The target is a 4Fe-4S double cluster binding domain-containing protein from Oscillospiraceae.

Target sequence: MNLLSTKELSELLYEQGAGLVGFGDMAGLSYDGLDRTVALAVPLPAETVEGIAAGPTREYFQQYHALNEKLDRLAEAAAEYIVQHGFRAVAQTTTVVVENAGYHTAVPHKTCCTRAGLGWIGKNALLVTPEYGSAVRLSSVLTDGEFDSYGQAIDASRCGSCKNCTESCPGKAITGTLWDITTEREQLVDVEACRKAARKLAAERIQEEITLCGKCIQVCPYTQRYLKRSEKSHEI

Starting minibinder sequence: QRFLEPEYFRRRFRLFQRAYMKNIQYPPEERRRLVLEEIGRRDPEFGEFLRDNYGEVVDLLDFINFLNQ

All structures and binding outcomes described here are computational estimates, and none has been measured.

## Variant 1: position 66

Phe66→Gly, in the binder's third helix, ranks worse than the starting design. The phenyl ring lies against target Val191, Cys194, Arg195 and Thr211, whereas glycine only grazes target Tyr64 and Arg185. Uncovering this patch probably explains the loss, and glycine may also loosen the helix.

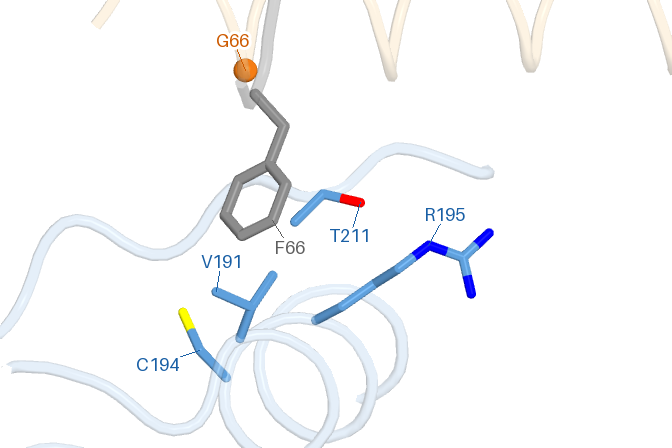
Phe66→Gly near target Val191, Cys194, Arg195 and Thr211, with the old side chain gray, the new residue orange and target residues blue. Here and below, any dashes link polar atoms that lie close in one sampled model; the text goes by what most predictions agree on, which may be fewer bonds.

## Variant 2: position 62

Asp62→Lys, in the same helix, scores far below the starting design. The aspartate forms salt bridges with target Arg195 and Arg199, touches Ile210 and hydrogen-bonds to the side chain and backbone of Thr211. The variant cannot be placed reliably on the target, but repulsion between lysine and the arginines is a likely cause.

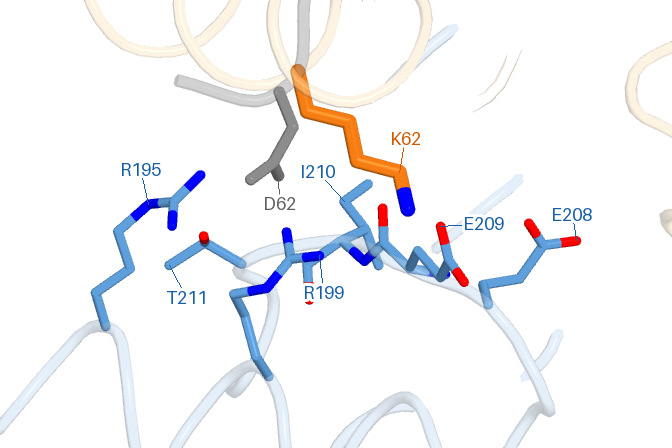
Asp62→Lys laid onto the earlier pose, near target Arg195, Arg199 and Thr211.

## Variant 3: position 62

With Asp62→Glu, predicted binding is reduced. Glutamate still touches target Ile210, but it hydrogen-bonds to target His65 and gives up the arginines and Thr211. The charge is the same, so the extra methylene appears to carry the carboxylate out of its network.

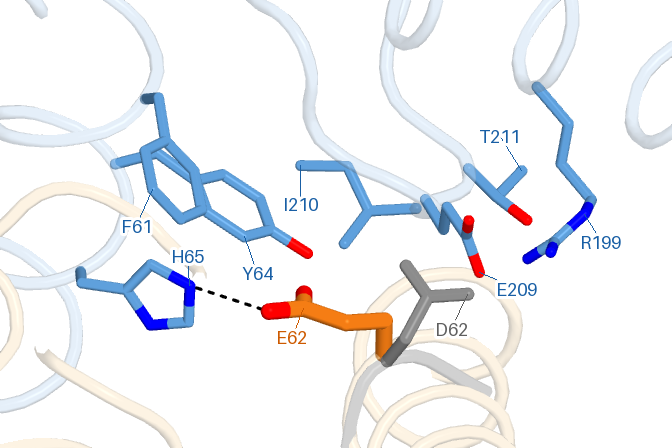
Asp62→Glu among target His65, Arg199, Ile210 and Thr211.

## Variant 4: position 31

Arg31→Gly, in the binder's second helix, is strongly disfavored by the calculation. Although close to the like-charged target Arg58, the arginine rests on target Phe61 and forms a salt bridge with Glu208. Glycine has no lasting contact with the target and may destabilize the helix as well.

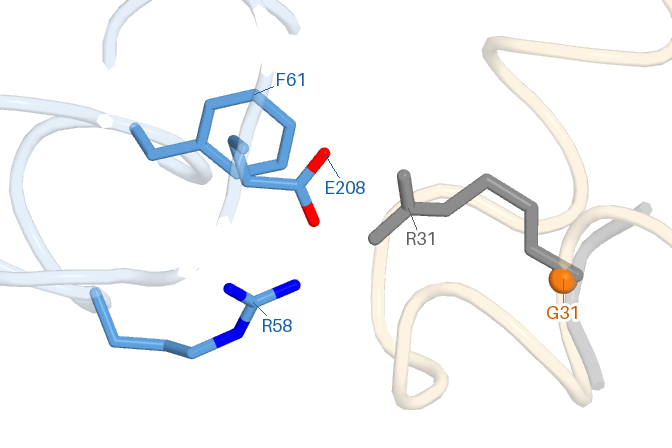
Arg31→Gly beside target Arg58, Phe61 and Glu208.

## Variant 5: position 10

Arg10→Lys, in the binder's first helix, leaves predicted binding essentially unchanged. Lysine stays against target Glu99 but loses the salt bridge to it and the contact with target Thr95. New contacts between the third helix and target residues 103 to 105 may compensate. The starting sequence remains the working design.

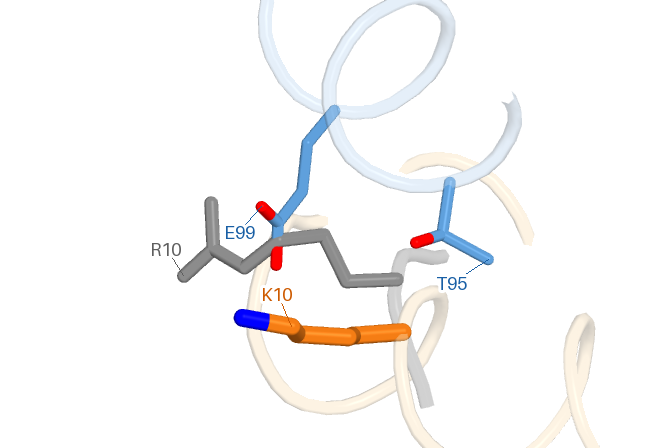
Arg10→Lys beside target Thr95 and Glu99.

## Variant 6: position 24

Ile24→Leu, in the loop after the binder's first helix, ranks better and enters the working design. Both side chains meet target Phe61 and His65, so the contacts do not explain the gain. Leucine branches farther from the backbone and may simply fit more comfortably.

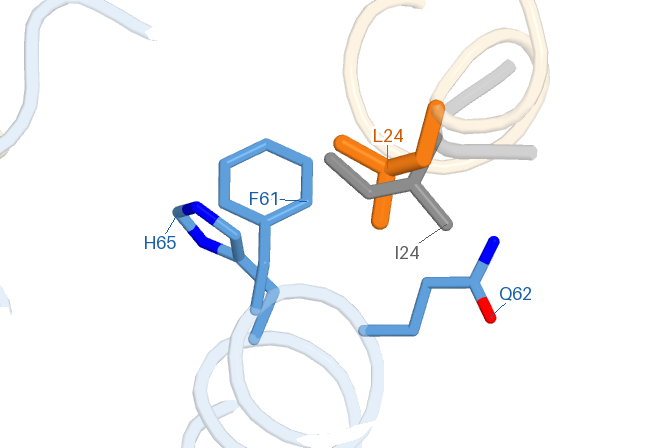
Ile24→Leu against target Phe61, Gln62 and His65.

## Variant 7: position 62

Asp62→Glu, now alongside binder Leu24, scores far below the working design. Glutamate again trades target Arg195, Arg199 and Thr211 for a hydrogen bond to His65. An added hydrogen bond from the backbone of binder Phe66 to target Tyr64 evidently does not make up the difference.

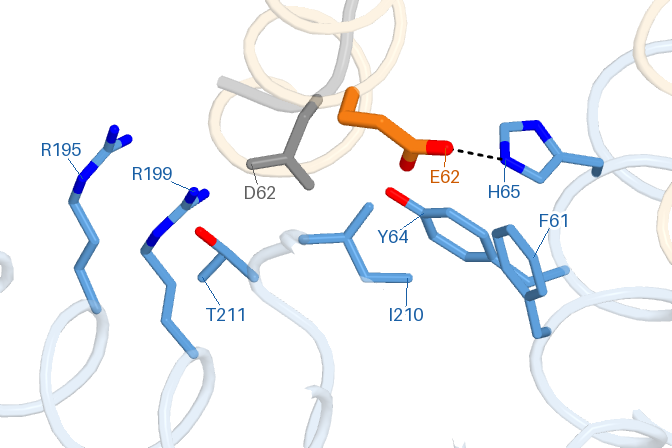
Asp62→Glu with target His65, Arg195, Arg199 and Thr211.

## Variant 8: positions 9, 10 and 66

The variant Phe9→Leu/Arg10→Thr/Phe66→Tyr is predicted to bind worse. Binder Leu9 keeps target Val98 but no longer reaches Thr95 or Glu99. Binder Thr10 also leaves Thr95, and a hydrogen bond replaces the salt bridge to Glu99. Tyrosine covers the same patch as the phenylalanine it replaces. The first helix may be holding less firmly, but no single substitution can be blamed.

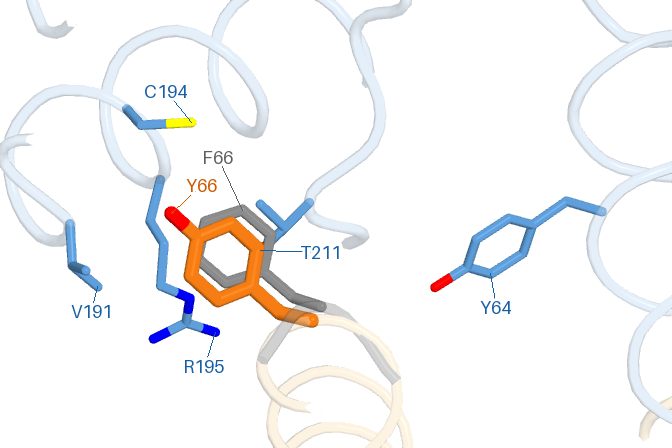
Phe66→Tyr against target Val191, Cys194, Arg195 and Thr211.

## Variant 9: position 68

Asn68→Arg, near the binder's C-terminus, ranks about level with the working design and is not kept. Asparagine touches target Val97, while arginine forms a salt bridge with target Asp72 and hydrogen bonds to Thr94 and His109. The cost of desolvating and ordering a long side chain may cancel these gains.

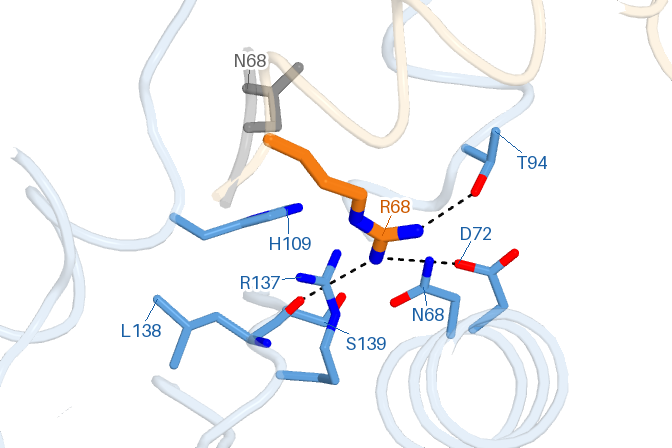
Binder Asn68→Arg near target Asp72, Thr94 and His109.

## Variant 10: position 13

The calculation disfavors Phe13→Ser, in the binder's first helix. The ring covers target Thr95 and Val98, whereas serine scarcely reaches Val98 and Glu99. Neighboring contacts rearrange, and binder Arg14 gains a salt bridge with target Glu99, but this apparently cannot replace the buried nonpolar surface.

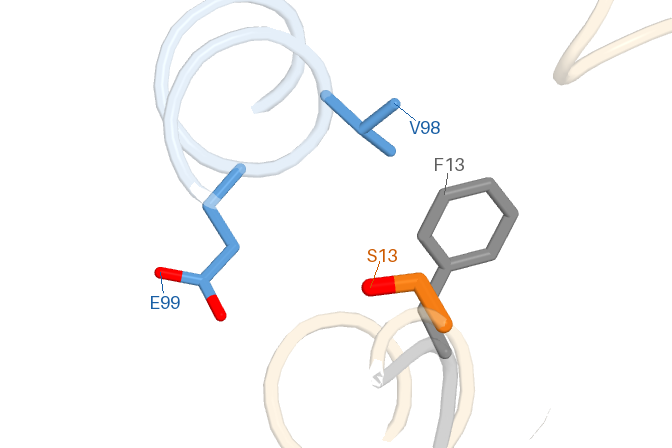
Phe13→Ser near target Val98 and Glu99, with the old binder laid onto the new pose.

## Variant 11: positions 13, 68 and 69

Phe13→Trp/Asn68→Arg/Gln69→Asp makes little difference to predicted binding, and the working design stands. Tryptophan extends the ring's contacts to target Thr94, arginine pairs with target Asp72, and the terminal aspartate turns a hydrogen bond with target Arg137 into a salt bridge. Meanwhile binder Phe63 leaves target Arg195, and binder Leu67 loses its backbone hydrogen bond to target Arg185. Gains and losses may balance.

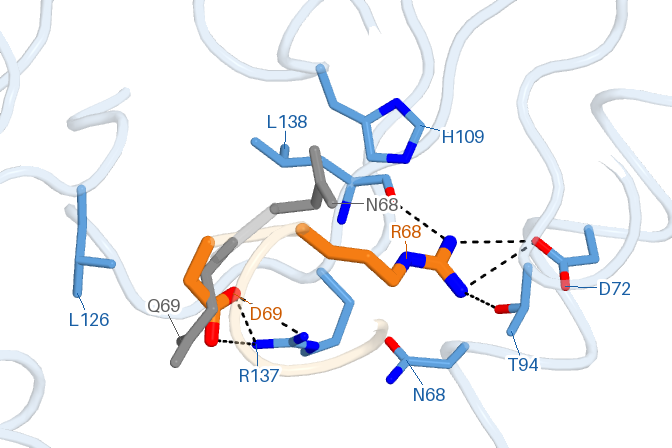
Binder Gln69→Asp and Asn68→Arg near target Asp72, His109, Leu126 and Arg137.

## Variant 12: positions 17, 24 and 60

Gln17→Ile/Leu24→Glu/Leu60→Ala ranks far worse. Isoleucine cannot keep the glutamine's hydrogen bond to target Thr95, glutamate holds target His65 but leaves Phe61, and alanine loses target Val98. The whole binder shifts. Removing both leucines plausibly costs hydrophobic contact, although the individual effects cannot be separated.

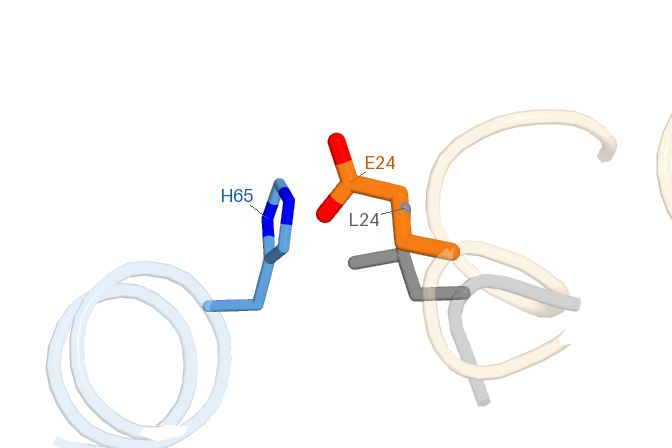
Leu24→Glu beside target His65, with the old binder laid onto the new pose.

## Variant 13: position 65

Asn65→Phe, in the binder's third helix, improves predicted binding and is carried forward. Asparagine contacts only target Tyr64, but the ring also reaches target His65, Asn68 and Thr94. Nearby, binder Leu60 and Leu61 gain contact with target Tyr103 and His65, respectively. The larger nonpolar side chain probably fills space that asparagine leaves open.

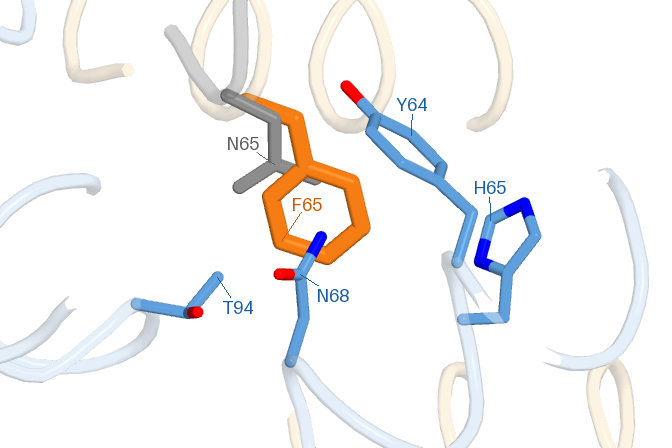
Binder Asn65→Phe among target Tyr64, His65, Asn68 and Thr94.

## Variant 14: position 64

Ile64→Met, at the adjacent binder position, scores below the new working design. Isoleucine sits against target Val98 and Tyr103, while methionine meets Val97 instead. Binder Phe63 and Asn68 also lose contacts with target Tyr103 and Thr105. The compact, branched side chain seems better at seating the helix beside this target loop.

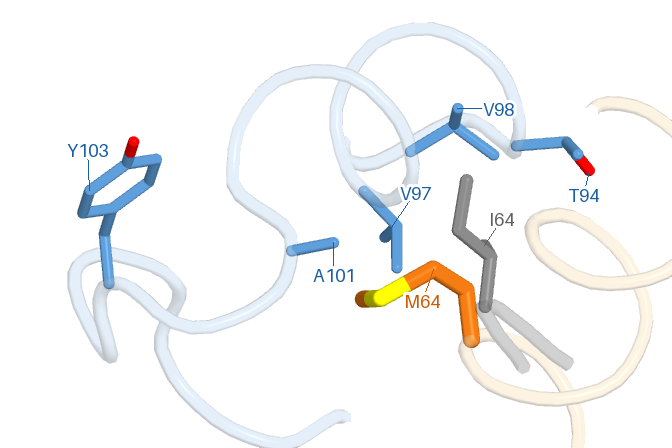
Ile64→Met near target Val97, Val98 and Tyr103.

## Variant 15: positions 17, 59 and 65

Gln17→Arg/Asp59→Glu/Phe65→Leu is favored by the calculation and becomes the working design. Where glutamine only brushes target Asp72 and Thr94, arginine forms a salt bridge with the former, hydrogen-bonds to the latter and touches target Glu69. Binder Glu59 gains salt bridges with target Arg195 and Arg199, though it remains near the like-charged Glu209. Leucine retains target Tyr64 and Asn68 but releases His65 and Thr94. Better charge pairing is a reasonable explanation, but the credit belongs to the set.

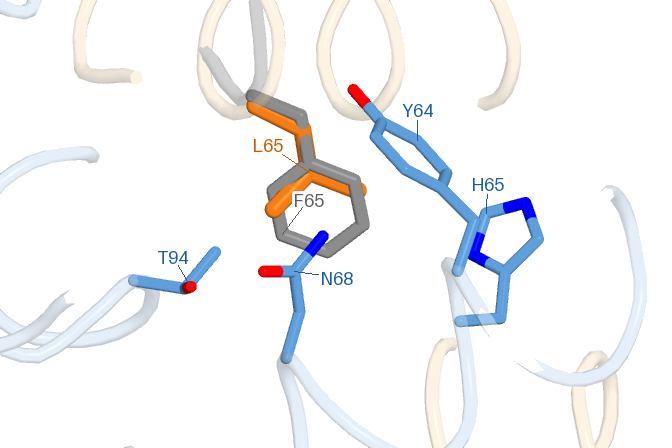
Binder Phe65→Leu among target Tyr64, His65, Asn68 and Thr94.

## Variant 16: positions 10, 60 and 62

With Arg10→Thr/Leu60→Ile/Asp62→Glu, predicted binding is reduced. Threonine exchanges the salt bridge to target Glu99 for a hydrogen bond, and isoleucine keeps target Tyr103 but loses Val98. Glutamate once more abandons target Arg195, Arg199 and Thr211. Since Asp62→Glu is disfavored on its own, it probably contributes here.

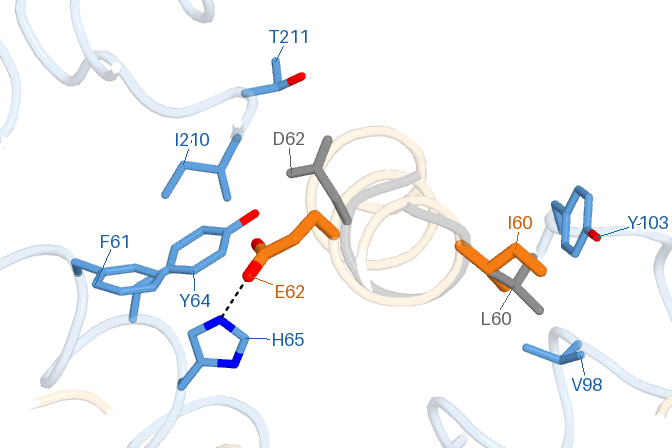
Asp62→Glu and Leu60→Ile near target His65, Val98, Tyr103 and Ile210.

## Variant 17: position 17

Arg17→Asp ranks worse than the working design. The salt bridge to target Asp72 and the hydrogen bond to Thr94 disappear, and a carboxylate now faces target Glu69 and Asp72. This suggests that the acidic patch prefers a positive partner to a negative one.

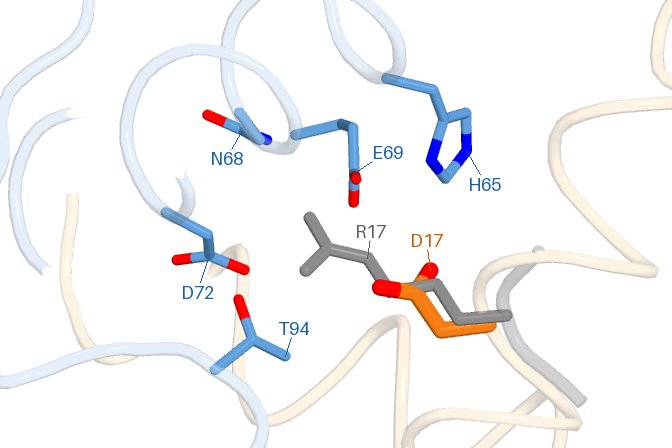
Arg17→Asp facing target Glu69, Asp72 and Thr94.

## What the target wants from a binder

The best design is variant 15, which ranks far better than the start and has a confidently predicted interface. Its net substitutions are Gln17→Arg/Ile24→Leu/Asp59→Glu/Asn65→Leu.

Final sequence: QRFLEPEYFRRRFRLFRRAYMKNLQYPPEERRRLVLEEIGRRDPEFGEFLRDNYGEVVELLDFILFLNQ

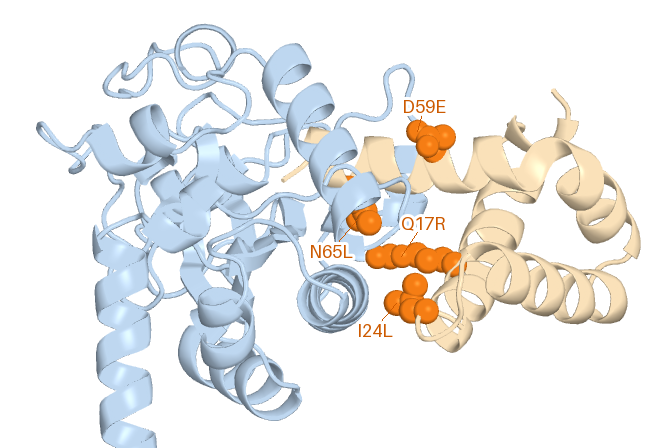
The final complex, with the target pale blue, the binder pale orange and the side chains that differ from the start as orange spheres.

The predictions favor complementary charges at the proper reach. Binder position 62 calls for aspartate, facing target Arg195, Arg199 and Thr211. Arginine suits binder position 31, by target Phe61 and Glu208, and position 17, by target Asp72. Binder Glu59 fits the pattern but is tested only in combination.

They also favor nonpolar binder side chains: aromatic rings at 13 and 66, over target Val98 and Val191 respectively; leucine at 24, against target Phe61 and His65; isoleucine at 64, by target Tyr103; and phenylalanine or, in the final combination, leucine at 65, by target Tyr64.

The calculation disfavors lysine or even glutamate at binder position 62, aspartate at 17, methionine at 64, and very small residues at 13, 31 and 66. Extra salt bridges from the binder's C-terminus bring no clear predicted gain.